# Redesigning an antibody Fv against a Corynebacterium DUF4333 protein

The starting design is an antibody Fv that sits, through its heavy chain, on a DUF4333 domain-containing protein from Corynebacterium. Every structure and binding effect here, however believable, is computed and has not been measured.

Target, possibly a single domain: MRRRLMPAVLAGTLLVSGLSGCSLFGSSVSQDEVEDIISDKVGEAEDVRCKGDLEGEEDAKQTCAIQREDGDWLEFDIVVTKVDGDTVEFEPEDEQTPLDGEPDY

Starting design: VH: QVQLVQSGAEVKKPGASVKVSCKASGYSLLFYEIHWVRQAPGQGLEWMGWISPFKGKTNYTQMFQGRVTMTRDTSISTAYMEVSRLRSDDTAVYYCARYLAFFFVNSERQVWGKGTTVTVSS VL: QSALTQPPSASGSPGQSVTISCTGTSSDLGDDASLSWYQQHPGKAPKLMIYEASKRASGVPDRFSGSKSGNTASLTVSGLQAEDEADYYCSSFPGDDVLVFGGGTKLTVL

The predicted pose of the binder on its target:
Amino acid sequence: MRRRLMPAVLAGTLLVSGLSGCSLFGSSVSQDEVEDIISDKVGEAEDVRCKGDLEGEEDAKQTCAIQREDGDWLEFDIVVTKVDGDTVEFEPEDEQTPLDGEPDY
Amino acid sequence: QVQLVQSGAEVKKPGASVKVSCKASGYSLLFYEIHWVRQAPGQGLEWMGWISPFKGKTNYTQMFQGRVTMTRDTSISTAYMEVSRLRSDDTAVYYCARYLAFFFVNSERQVWGKGTTVTVSS
Amino acid sequence: QSALTQPPSASGSPGQSVTISCTGTSSDLGDDASLSWYQQHPGKAPKLMIYEASKRASGVPDRFSGSKSGNTASLTVSGLQAEDEADYYCSSFPGDDVLVFGGGTKLTVL
């Protein structure tokens, strides 16, 4: 795991939007991109689902769920901690909630 | 509030093993690395290694390769550190600490346990 | 022996300033983002004071400041108070998933 050389650019960048060649003012992270980033950071999750996009503004939140290796699901929020040009950095909030099965999103 | 609650003090003989627990309270263990750091009496901080709880990936300092095992049980938000073949110079306070595992390296969100004293004496 | 070198002790009188150095190779000290300072009072766990070389952790007084120049990091404590008497450690995360601590500095307030 390379902490500073990879995460600030690759993990925090919008892979799709960064590749589009457009300047991204008021950047947001698409649902698919958020899900991919979370899965990568935990070491390839079984599944990650988020309710929607993550707005590229400090303190913006999104609700996601992650499937563990045993098939159980945990729901948690993510929060944007830094926006720096095209880079949106976010992290999970401390509280997670076990779900009774697959998320309904 | 967010806390890491460690198991109580242990007294062991040389050659034994010790397993220290570190229970997360107020958050899930799942998304943050747990580092283990020890401190012998009157000495400095010595990093032992870390565990990434989601899939249980570990990284140990060379000094402890083959003698330390770090594990976790995410269903009860608890990390464990076990040292085998204890020697008198393993007498120390053992800390667990939560470090950010996500793609941010923002160490402000660190949380430290209060430490577990392990005494190894014949 | 620690890869990060600190003086074993430092001292100052109340109201004065003290600077504690932390020196290593460029690879051991890392970049600014990987560098932290901790305060430890006797019998207590280490407390994060400075992260990313110069940013104060939440609740840390502004009389604590950090800097890094070349292969030397510095923690400066100004306006010394009795409560600042503690051990201080620099720490680095130099990019191989390895955490490094300095040997520690005992700060005495005279």

Antibody residues are prefixed H: (heavy) or L: (light) and numbered sequentially along each chain. Target residues have no prefix.

H:Phe31 in CDR-H1 and H:Phe54 in CDR-H2 cover a nonpolar patch around Val42 and Ile66. From CDR-H3, H:Phe102 lies against Ile38, Lys41, Glu91 and Pro92, while H:Arg98 and H:Arg109 face the acidic Glu91–Asp94 stretch.

Each mutant is compared with the parent, the best design so far. Its replacements carry forward only if it becomes the new parent.

## H:Phe103Ala, H:Arg109Gln and L:Asp97Gly

What happens with alanine in place of H:Phe103, glutamine in place of H:Arg109 and glycine in place of L:Asp97?

Result: Predicted binding is about the same, and the parent stays. Alanine gives up the ring's contacts with Glu89 and Phe90. Glutamine still meets Glu91 but cannot keep the salt bridges to it and Asp94. L:97, in CDR-L3, stays off the target. The Fv repositions, and the contacts do not explain why these losses are tolerated.

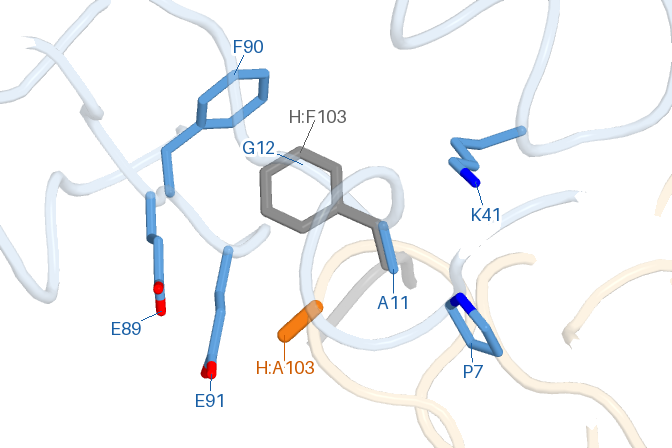
Alanine in place of H:Phe103 near Ala11, Glu89 and Phe90, with the old side chain gray, the new one orange and target residues blue. Dashes in these pictures mark polar contacts in a single prediction; a bond that most other predictions lack is treated as absent in the text.

## H:Phe54Glu and H:Arg109Gly

How does the Fv fare with glutamate in place of H:Phe54 and glycine in place of H:Arg109?

Result: The modelled interaction gets weaker. The mutant cannot be placed reliably, so its contacts are unknown. Putting a charge where a ring covered Val42, Ala45 and Ile66 is plausibly costly, but arginine's salt bridges go at the same time.

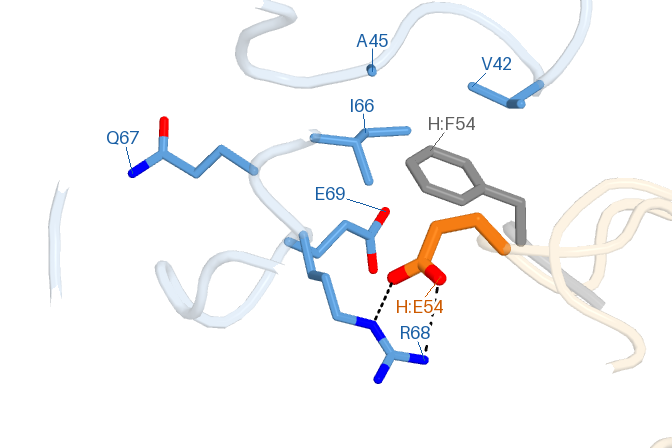
Glutamate in place of H:Phe54, with Val42, Ala45 and Ile66.

## H:Ala101Val and H:Val105Gly

What follows from valine in place of H:Ala101 and glycine in place of H:Val105, both in CDR-H3?

Result: Predicted binding is stronger, and this mutant becomes the parent. Valine just reaches Lys41, which alanine did not, while glycine loses a faint contact with Arg4. H:Phe103 also leaves Gly12 and Phe90. These contacts hardly explain a gain, so a change in loop shape may be responsible.

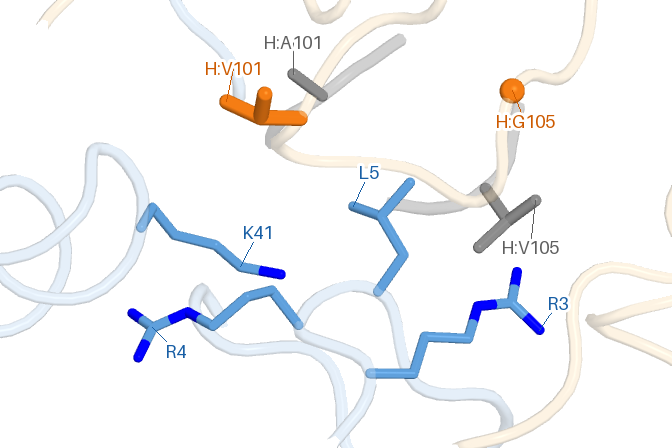
Valine in place of H:Ala101 and glycine in place of H:Val105, with Arg4 and Lys41.

## H:Ser52Asn and H:Phe102Ile

What is the effect of asparagine in place of H:Ser52 and isoleucine in place of H:Phe102?

Result: The pair is expected to enhance affinity and carries forward. In CDR-H2, serine only grazed Val42, whereas the longer asparagine hydrogen-bonds to its backbone. Isoleucine trades the ring's broad footprint for a compact fit against Lys41 and Val42 on the target's helix, and the Fv resettles. Either replacement could account for the gain.

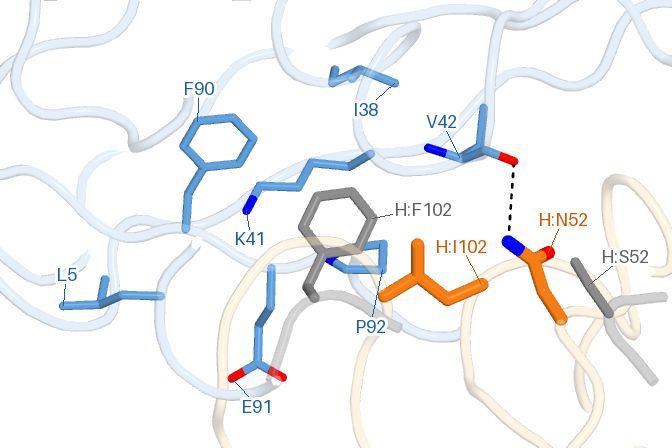
Isoleucine in place of H:Phe102 and asparagine in place of H:Ser52, with Lys41, Val42 and Pro92.

## H:Ser28Thr, H:Pro53Ile and H:Phe103Ser

What comes of threonine in place of H:Ser28, isoleucine in place of H:Pro53 and serine in place of H:Phe103?

Result: The modelled interaction gets stronger, making this the new parent. Threonine keeps a side-chain hydrogen bond to Gln96, and H:53 touches the target in neither form. Serine retains the backbone hydrogen bond to Lys41 but surrenders the ring's packing around Ile38, Phe76 and Phe90. Meanwhile H:Leu100 meets Pro92, H:Val101 meets Val42 and H:Tyr32 bonds to Asp94. Less bulk may let the neighbors settle, though no replacement is isolated.

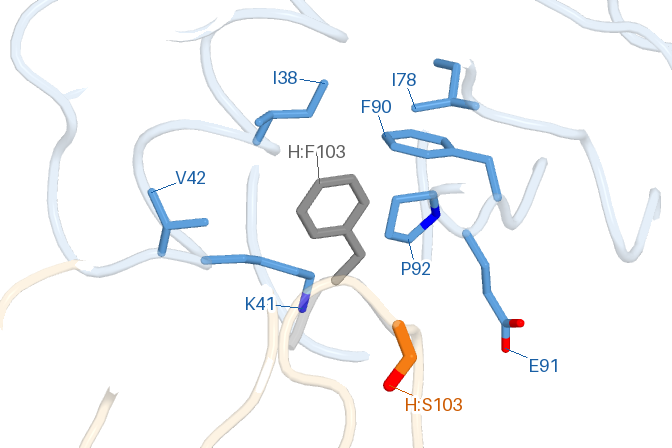
Serine in place of H:Phe103, with Ile38, Lys41 and Phe90.

## H:Ile102Gln

What does glutamine in place of H:Ile102 do?

Result: It is expected to reduce affinity. Isoleucine nestled among Lys41, Val42, Phe90 and Pro92, but glutamine finds no lasting contact. The Fv moves, and H:Asn52 and H:Val101 both release Val42. A polar amide probably suits this largely nonpolar site poorly.

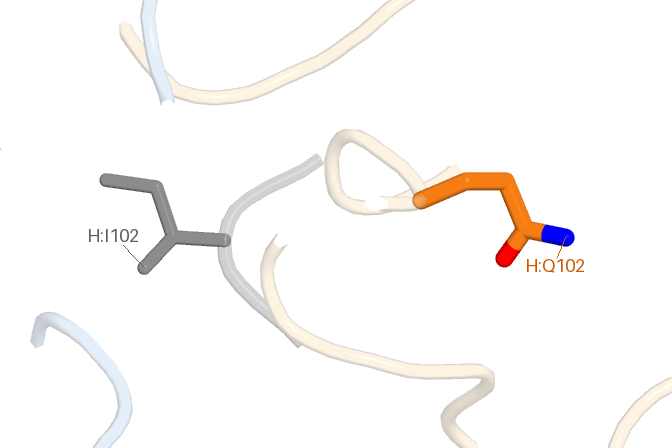
Glutamine in place of H:Ile102, with the old binder overlaid on the new pose and no target residue close enough to draw.

## H:Lys55Tyr and H:Phe104Ile

How does binding respond to tyrosine in place of H:Lys55 and isoleucine in place of H:Phe104?

Result: Predicted binding is much weaker. Tyrosine hydrogen-bonds to the backbone of Glu44 and Ala45 but lacks lysine's salt bridge to Glu69. In CDR-H3, phenylalanine spanned Ile37, Lys41, Glu89 and Phe90, whereas isoleucine keeps only Ile37 as the Fv shifts. Both losses could contribute.

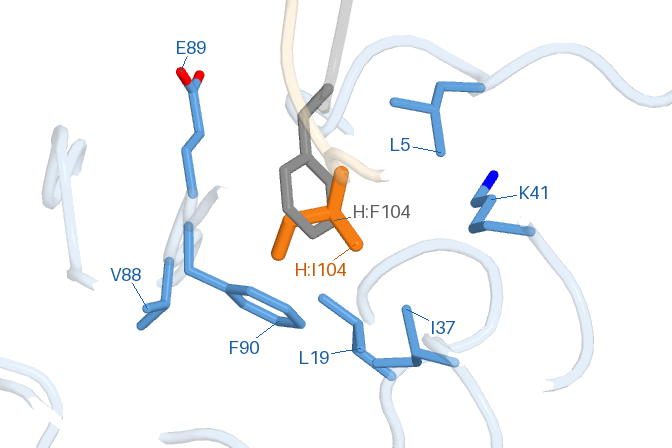
Isoleucine in place of H:Phe104, with Ile37, Lys41, Glu89 and Phe90.

## H:Ser103Val and H:Arg109Glu

What happens with valine in place of H:Ser103 and glutamate in place of H:Arg109?

Result: The modelled interaction gets far weaker. Valine keeps the backbone bond to Lys41 and adds contact with Glu91. Arginine had paired with Glu91 and Asp94 and bonded to the Pro92 backbone, while glutamate brings a negative charge beside Glu91. Repulsion is a likely contributor, and the displaced Fv also loses H:Asn52's bond to Val42.

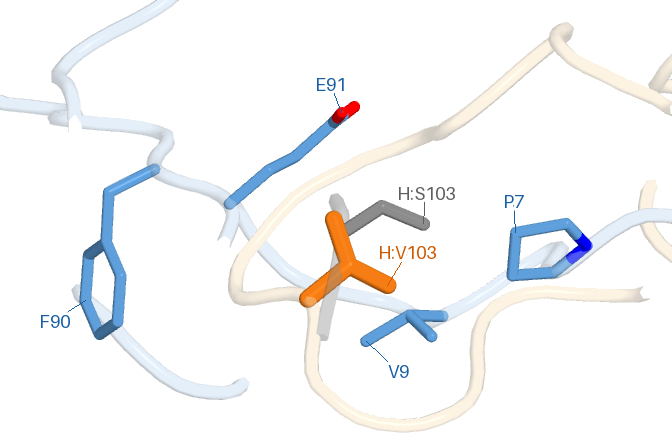
Valine in place of H:Ser103, with Phe90 and Glu91.

## H:Val101Ala and H:Ser103Gly

What follows from alanine in place of H:Val101 and glycine in place of H:Ser103?

Result: Together they are expected to reduce affinity. Alanine no longer reaches Val42, and with glycine the backbone hydrogen bond to Lys41 disappears. That bond needs no side chain, so glycine may act by loosening the loop. H:Thr28 also lets go of Gln96.

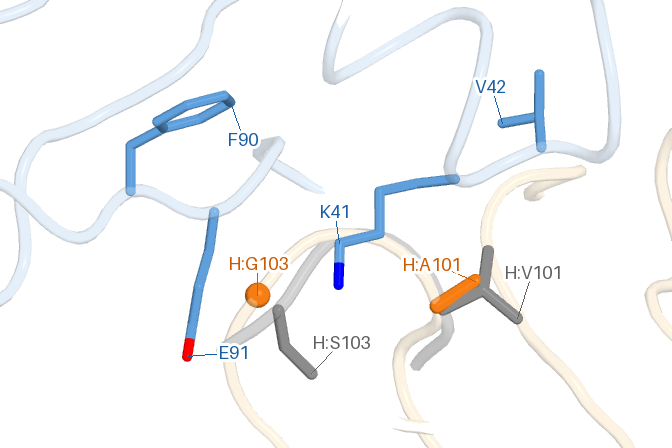
Glycine in place of H:Ser103 and alanine in place of H:Val101, with Lys41, Val42 and Phe90.

## H:Leu30Val, H:Lys55His and L:Asp96Glu

What is the effect of valine in place of H:Leu30, histidine in place of H:Lys55 and glutamate in place of L:Asp96?

Result: Predicted binding is far weaker. The Fv reorients, and H:30 moves from Gln96 to Leu74. Histidine, shorter than lysine and mostly uncharged, only brushes Glu44 and Glu69, where lysine made a hydrogen bond and a salt bridge. CDR-L3's glutamate gains a salt bridge to Arg2, apparently too little to compensate.

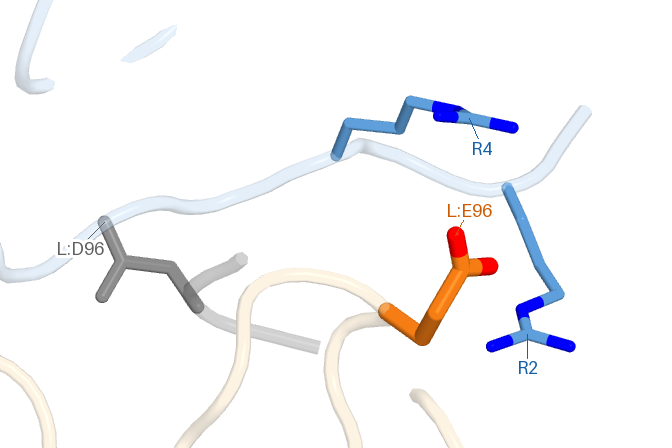
Glutamate in place of L:Asp96 near Arg2 and Arg4, with the old binder overlaid on the new pose.

## H:Thr28Tyr, H:Arg98Ile and L:Gly95Pro

What comes of tyrosine in place of H:Thr28, isoleucine in place of H:Arg98 and proline in place of L:Gly95?

Result: The set is expected to reduce affinity sharply. Bulky tyrosine fails to reproduce threonine's hydrogen bond to Gln96, and isoleucine removes a positive charge that lay loosely against Asp94. Proline picks up Arg3, but the Fv moves and H:Arg109 loses the Pro92 backbone. The three effects cannot be separated.

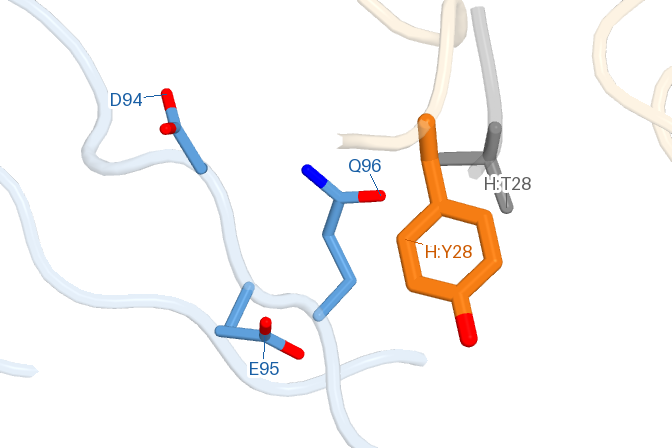
Tyrosine in place of H:Thr28, with Asp94, Glu95 and Gln96.

## H:Lys55Gln

What does glutamine in place of H:Lys55 do?

Result: The modelled interaction gets much weaker. Glutamine preserves both the contact with Gly43 and the hydrogen bond to the Glu44 backbone, but the Glu69 salt bridge goes and the Fv shifts. This suggests that positive charge matters beside these acidic loops, which also fits the tyrosine and histidine mutants.

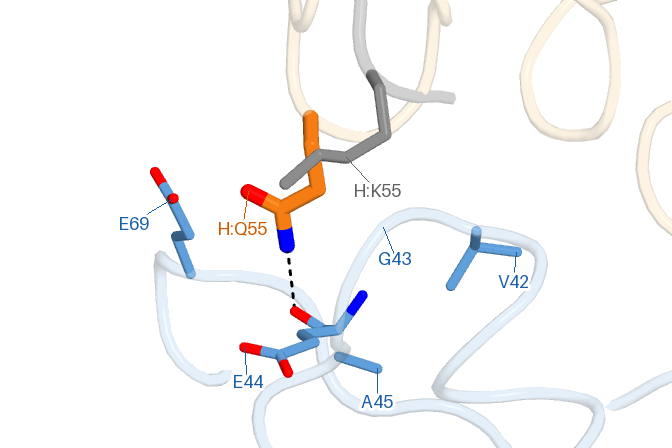
Glutamine in place of H:Lys55, with Gly43, Glu44 and Glu69.

## H:Val101Pro and H:Ile102Pro

How does the Fv fare with proline in place of both H:Val101 and H:Ile102?

Result: Predicted binding is much weaker. Both positions leave Val42, and H:102 abandons its site by Phe90 and Pro92, merely skimming Arg2 in the altered pose. H:Leu100 loses Pro92 too. Consecutive prolines restrict the backbone and probably bend CDR-H3 out of shape.

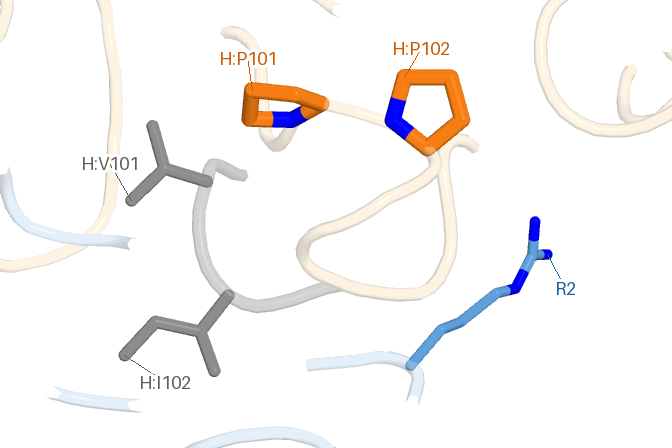
Prolines in place of H:Val101 and H:Ile102, with Arg2 and the old binder overlaid on the new pose.

## H:Glu33Tyr

What happens with tyrosine in place of H:Glu33, in CDR-H1?

Result: This replacement is expected to enhance affinity, and the mutant becomes the parent. Neither side chain holds a contact with the target, so the contacts offer no explanation. Removing a negative charge near an acidic target may help, or the ring may support neighboring loops.

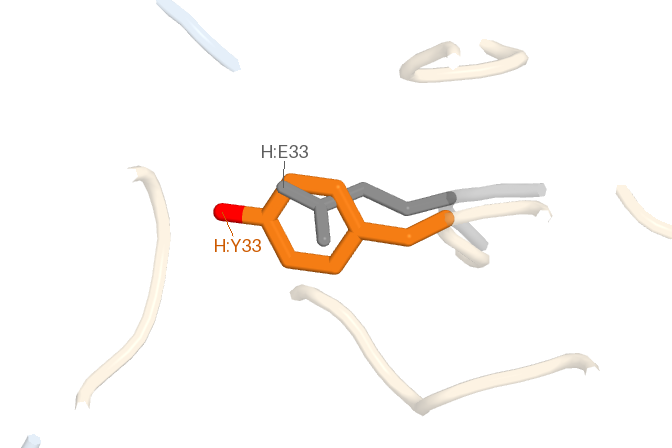
Tyrosine in place of H:Glu33, with no target residue close enough to draw.

## H:Ile102Leu, H:Phe104Lys and H:Ser107Met

What follows from leucine in place of H:Ile102, lysine in place of H:Phe104 and methionine in place of H:Ser107?

Result: The modelled interaction gets far weaker. Leucine keeps Lys41 and Pro92 and gains Ile38, but loses Val42 and Phe90. Lysine leaves the ring's site for Val9 and Leu10, and methionine lacks serine's hydroxyl for bonding to Glu91. The Fv shifts, and the combined disruption of CDR-H3 seems to outweigh a new H:Arg98–Asp94 salt bridge.

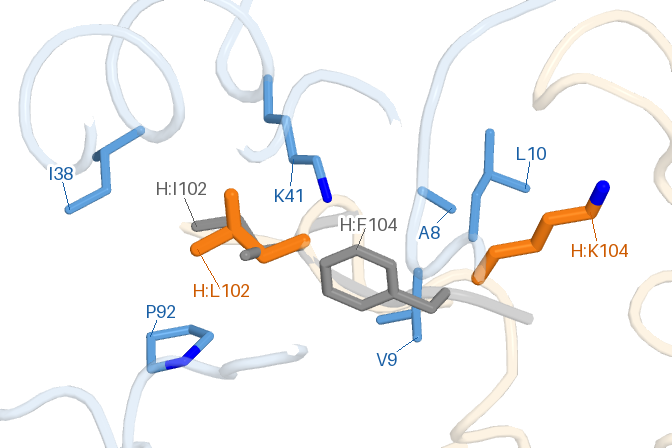
Leucine in place of H:Ile102 and lysine in place of H:Phe104, with Val9, Leu10, Lys41 and Pro92 and the old binder overlaid on the new pose.

## H:Phe104Ile

What does isoleucine in place of H:Phe104 do on its own?

Result: Predicted binding is weaker. Isoleucine retains Glu89 but loses Ile37, Lys41 and Phe90, and H:Ser103's backbone bond to Lys41 breaks as the Fv moves. Nonpolar character alone seems insufficient, and the ring's breadth may be needed to bridge helix and strand.

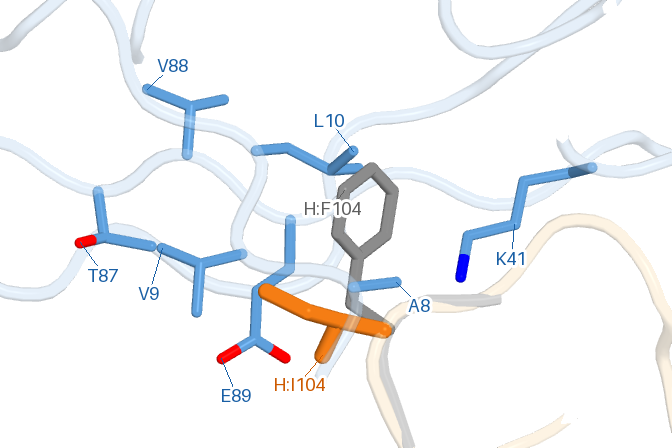
Isoleucine in place of H:Phe104, with Lys41, Val88 and Glu89.

## H:Phe104Ser, H:Arg109Phe and L:Glu52Gln

What comes of serine in place of H:Phe104, phenylalanine in place of H:Arg109 and glutamine in place of L:Glu52?

Result: A large reduction in affinity is expected. H:104 exchanges its broad packing for a backbone hydrogen bond to Glu89. Phenylalanine rests against Glu91 without arginine's salt bridges. Glutamine removes CDR-L2's negative charge near Glu89, but in the changed pose any relief appears to be outweighed.

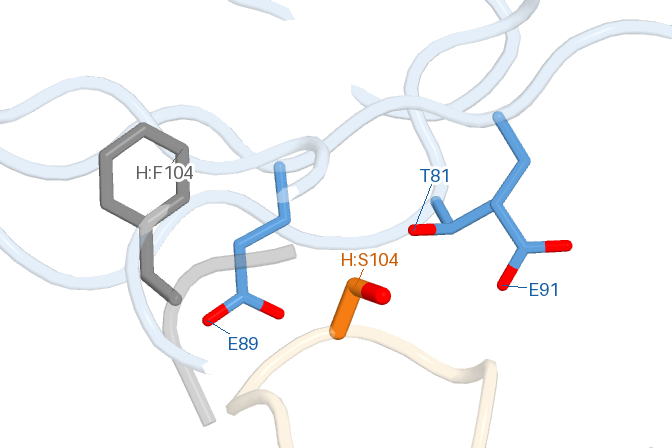
Serine in place of H:Phe104, with Glu89 and Glu91 and the old binder overlaid on the new pose.

## H:Ile102Pro and H:Asn106His

What is the effect of proline in place of H:Ile102 and histidine in place of H:Asn106?

Result: Predicted binding is far weaker. H:106 stays clear of the target either way, while proline keeps only a slight touch on Lys41. The Fv shifts, H:Asn52 releases Val42, and H:Phe104 slides from Ile37 and Glu89 to Glu91 and Pro92. Proline is the likelier cause, though it is not tested alone.

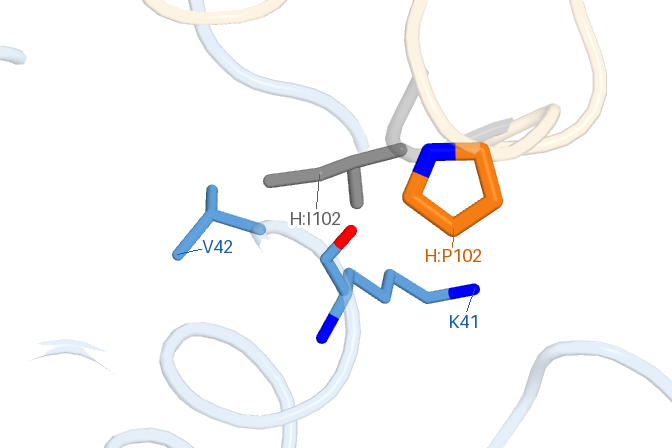
Proline in place of H:Ile102, with Lys41 and Val42 and the old binder overlaid on the new pose.

## The final design

The best design is the mutant with tyrosine in place of H:Glu33. It also inherits H:Thr28, H:Asn52, H:Ile53, H:Val101, H:Ile102, H:Ser103 and H:Gly105, and its light chain is unchanged. Its interface is modelled with confidence, and its predicted binding is far stronger than the starting design's.

Final sequence: VH: QVQLVQSGAEVKKPGASVKVSCKASGYTLLFYYIHWVRQAPGQGLEWMGWINIFKGKTNYTQMFQGRVTMTRDTSISTAYMEVSRLRSDDTAVYYCARYLVISFGNSERQVWGKGTTVTVSS VL: QSALTQPPSASGSPGQSVTISCTGTSSDLGDDASLSWYQQHPGKAPKLMIYEASKRASGVPDRFSGSKSGNTASLTVSGLQAEDEADYYCSSFPGDDVLVFGGGTKLTVL

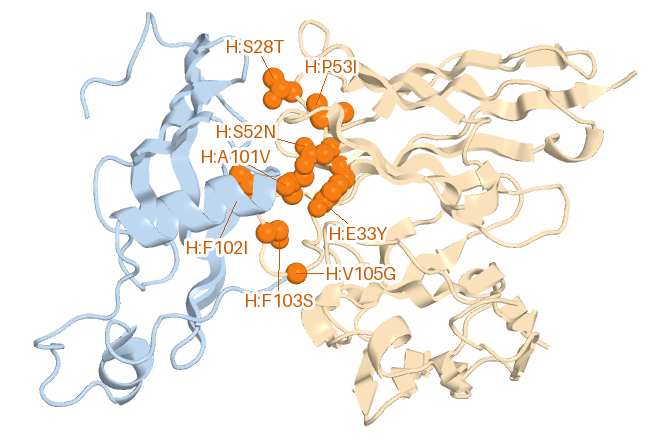
The whole final complex, with the target pale blue, the binder pale orange and side chains that differ from the start as orange spheres.

## What this target wants from a binder

The predictions favor nonpolar cover between the helix carrying Lys41 and Val42 and the strand carrying Phe90 and Pro92. Single replacements support isoleucine over glutamine at H:102 and phenylalanine over isoleucine at H:104. H:Leu100 and H:Val101 extend this cover, and the rings of H:Phe31 and H:Phe54 carry it across to Ile66.

Around the edge, the favored designs offer hydrogen bonds: H:Thr28 to Gln96, H:Tyr32 to Asp94, H:Asn52 to the Val42 backbone, and H:Ser103 and H:Ser107 to Glu91.

The predictions also favor lysine at H:55, although its Glu69 salt bridge is not seen in the final model, and tyrosine over glutamate at H:33. H:Arg109 complements Glu91 and Asp94, but it is never replaced alone, and one early mutant tolerates glutamine there.

Mutants are predicted to fare worse with prolines at H:101 or H:102, without the ring at H:104, with an uncharged H:55, or with glutamate at H:54 or H:109. Much of that evidence comes from combined replacements, so it is a guide to what to avoid more than a verdict on each residue.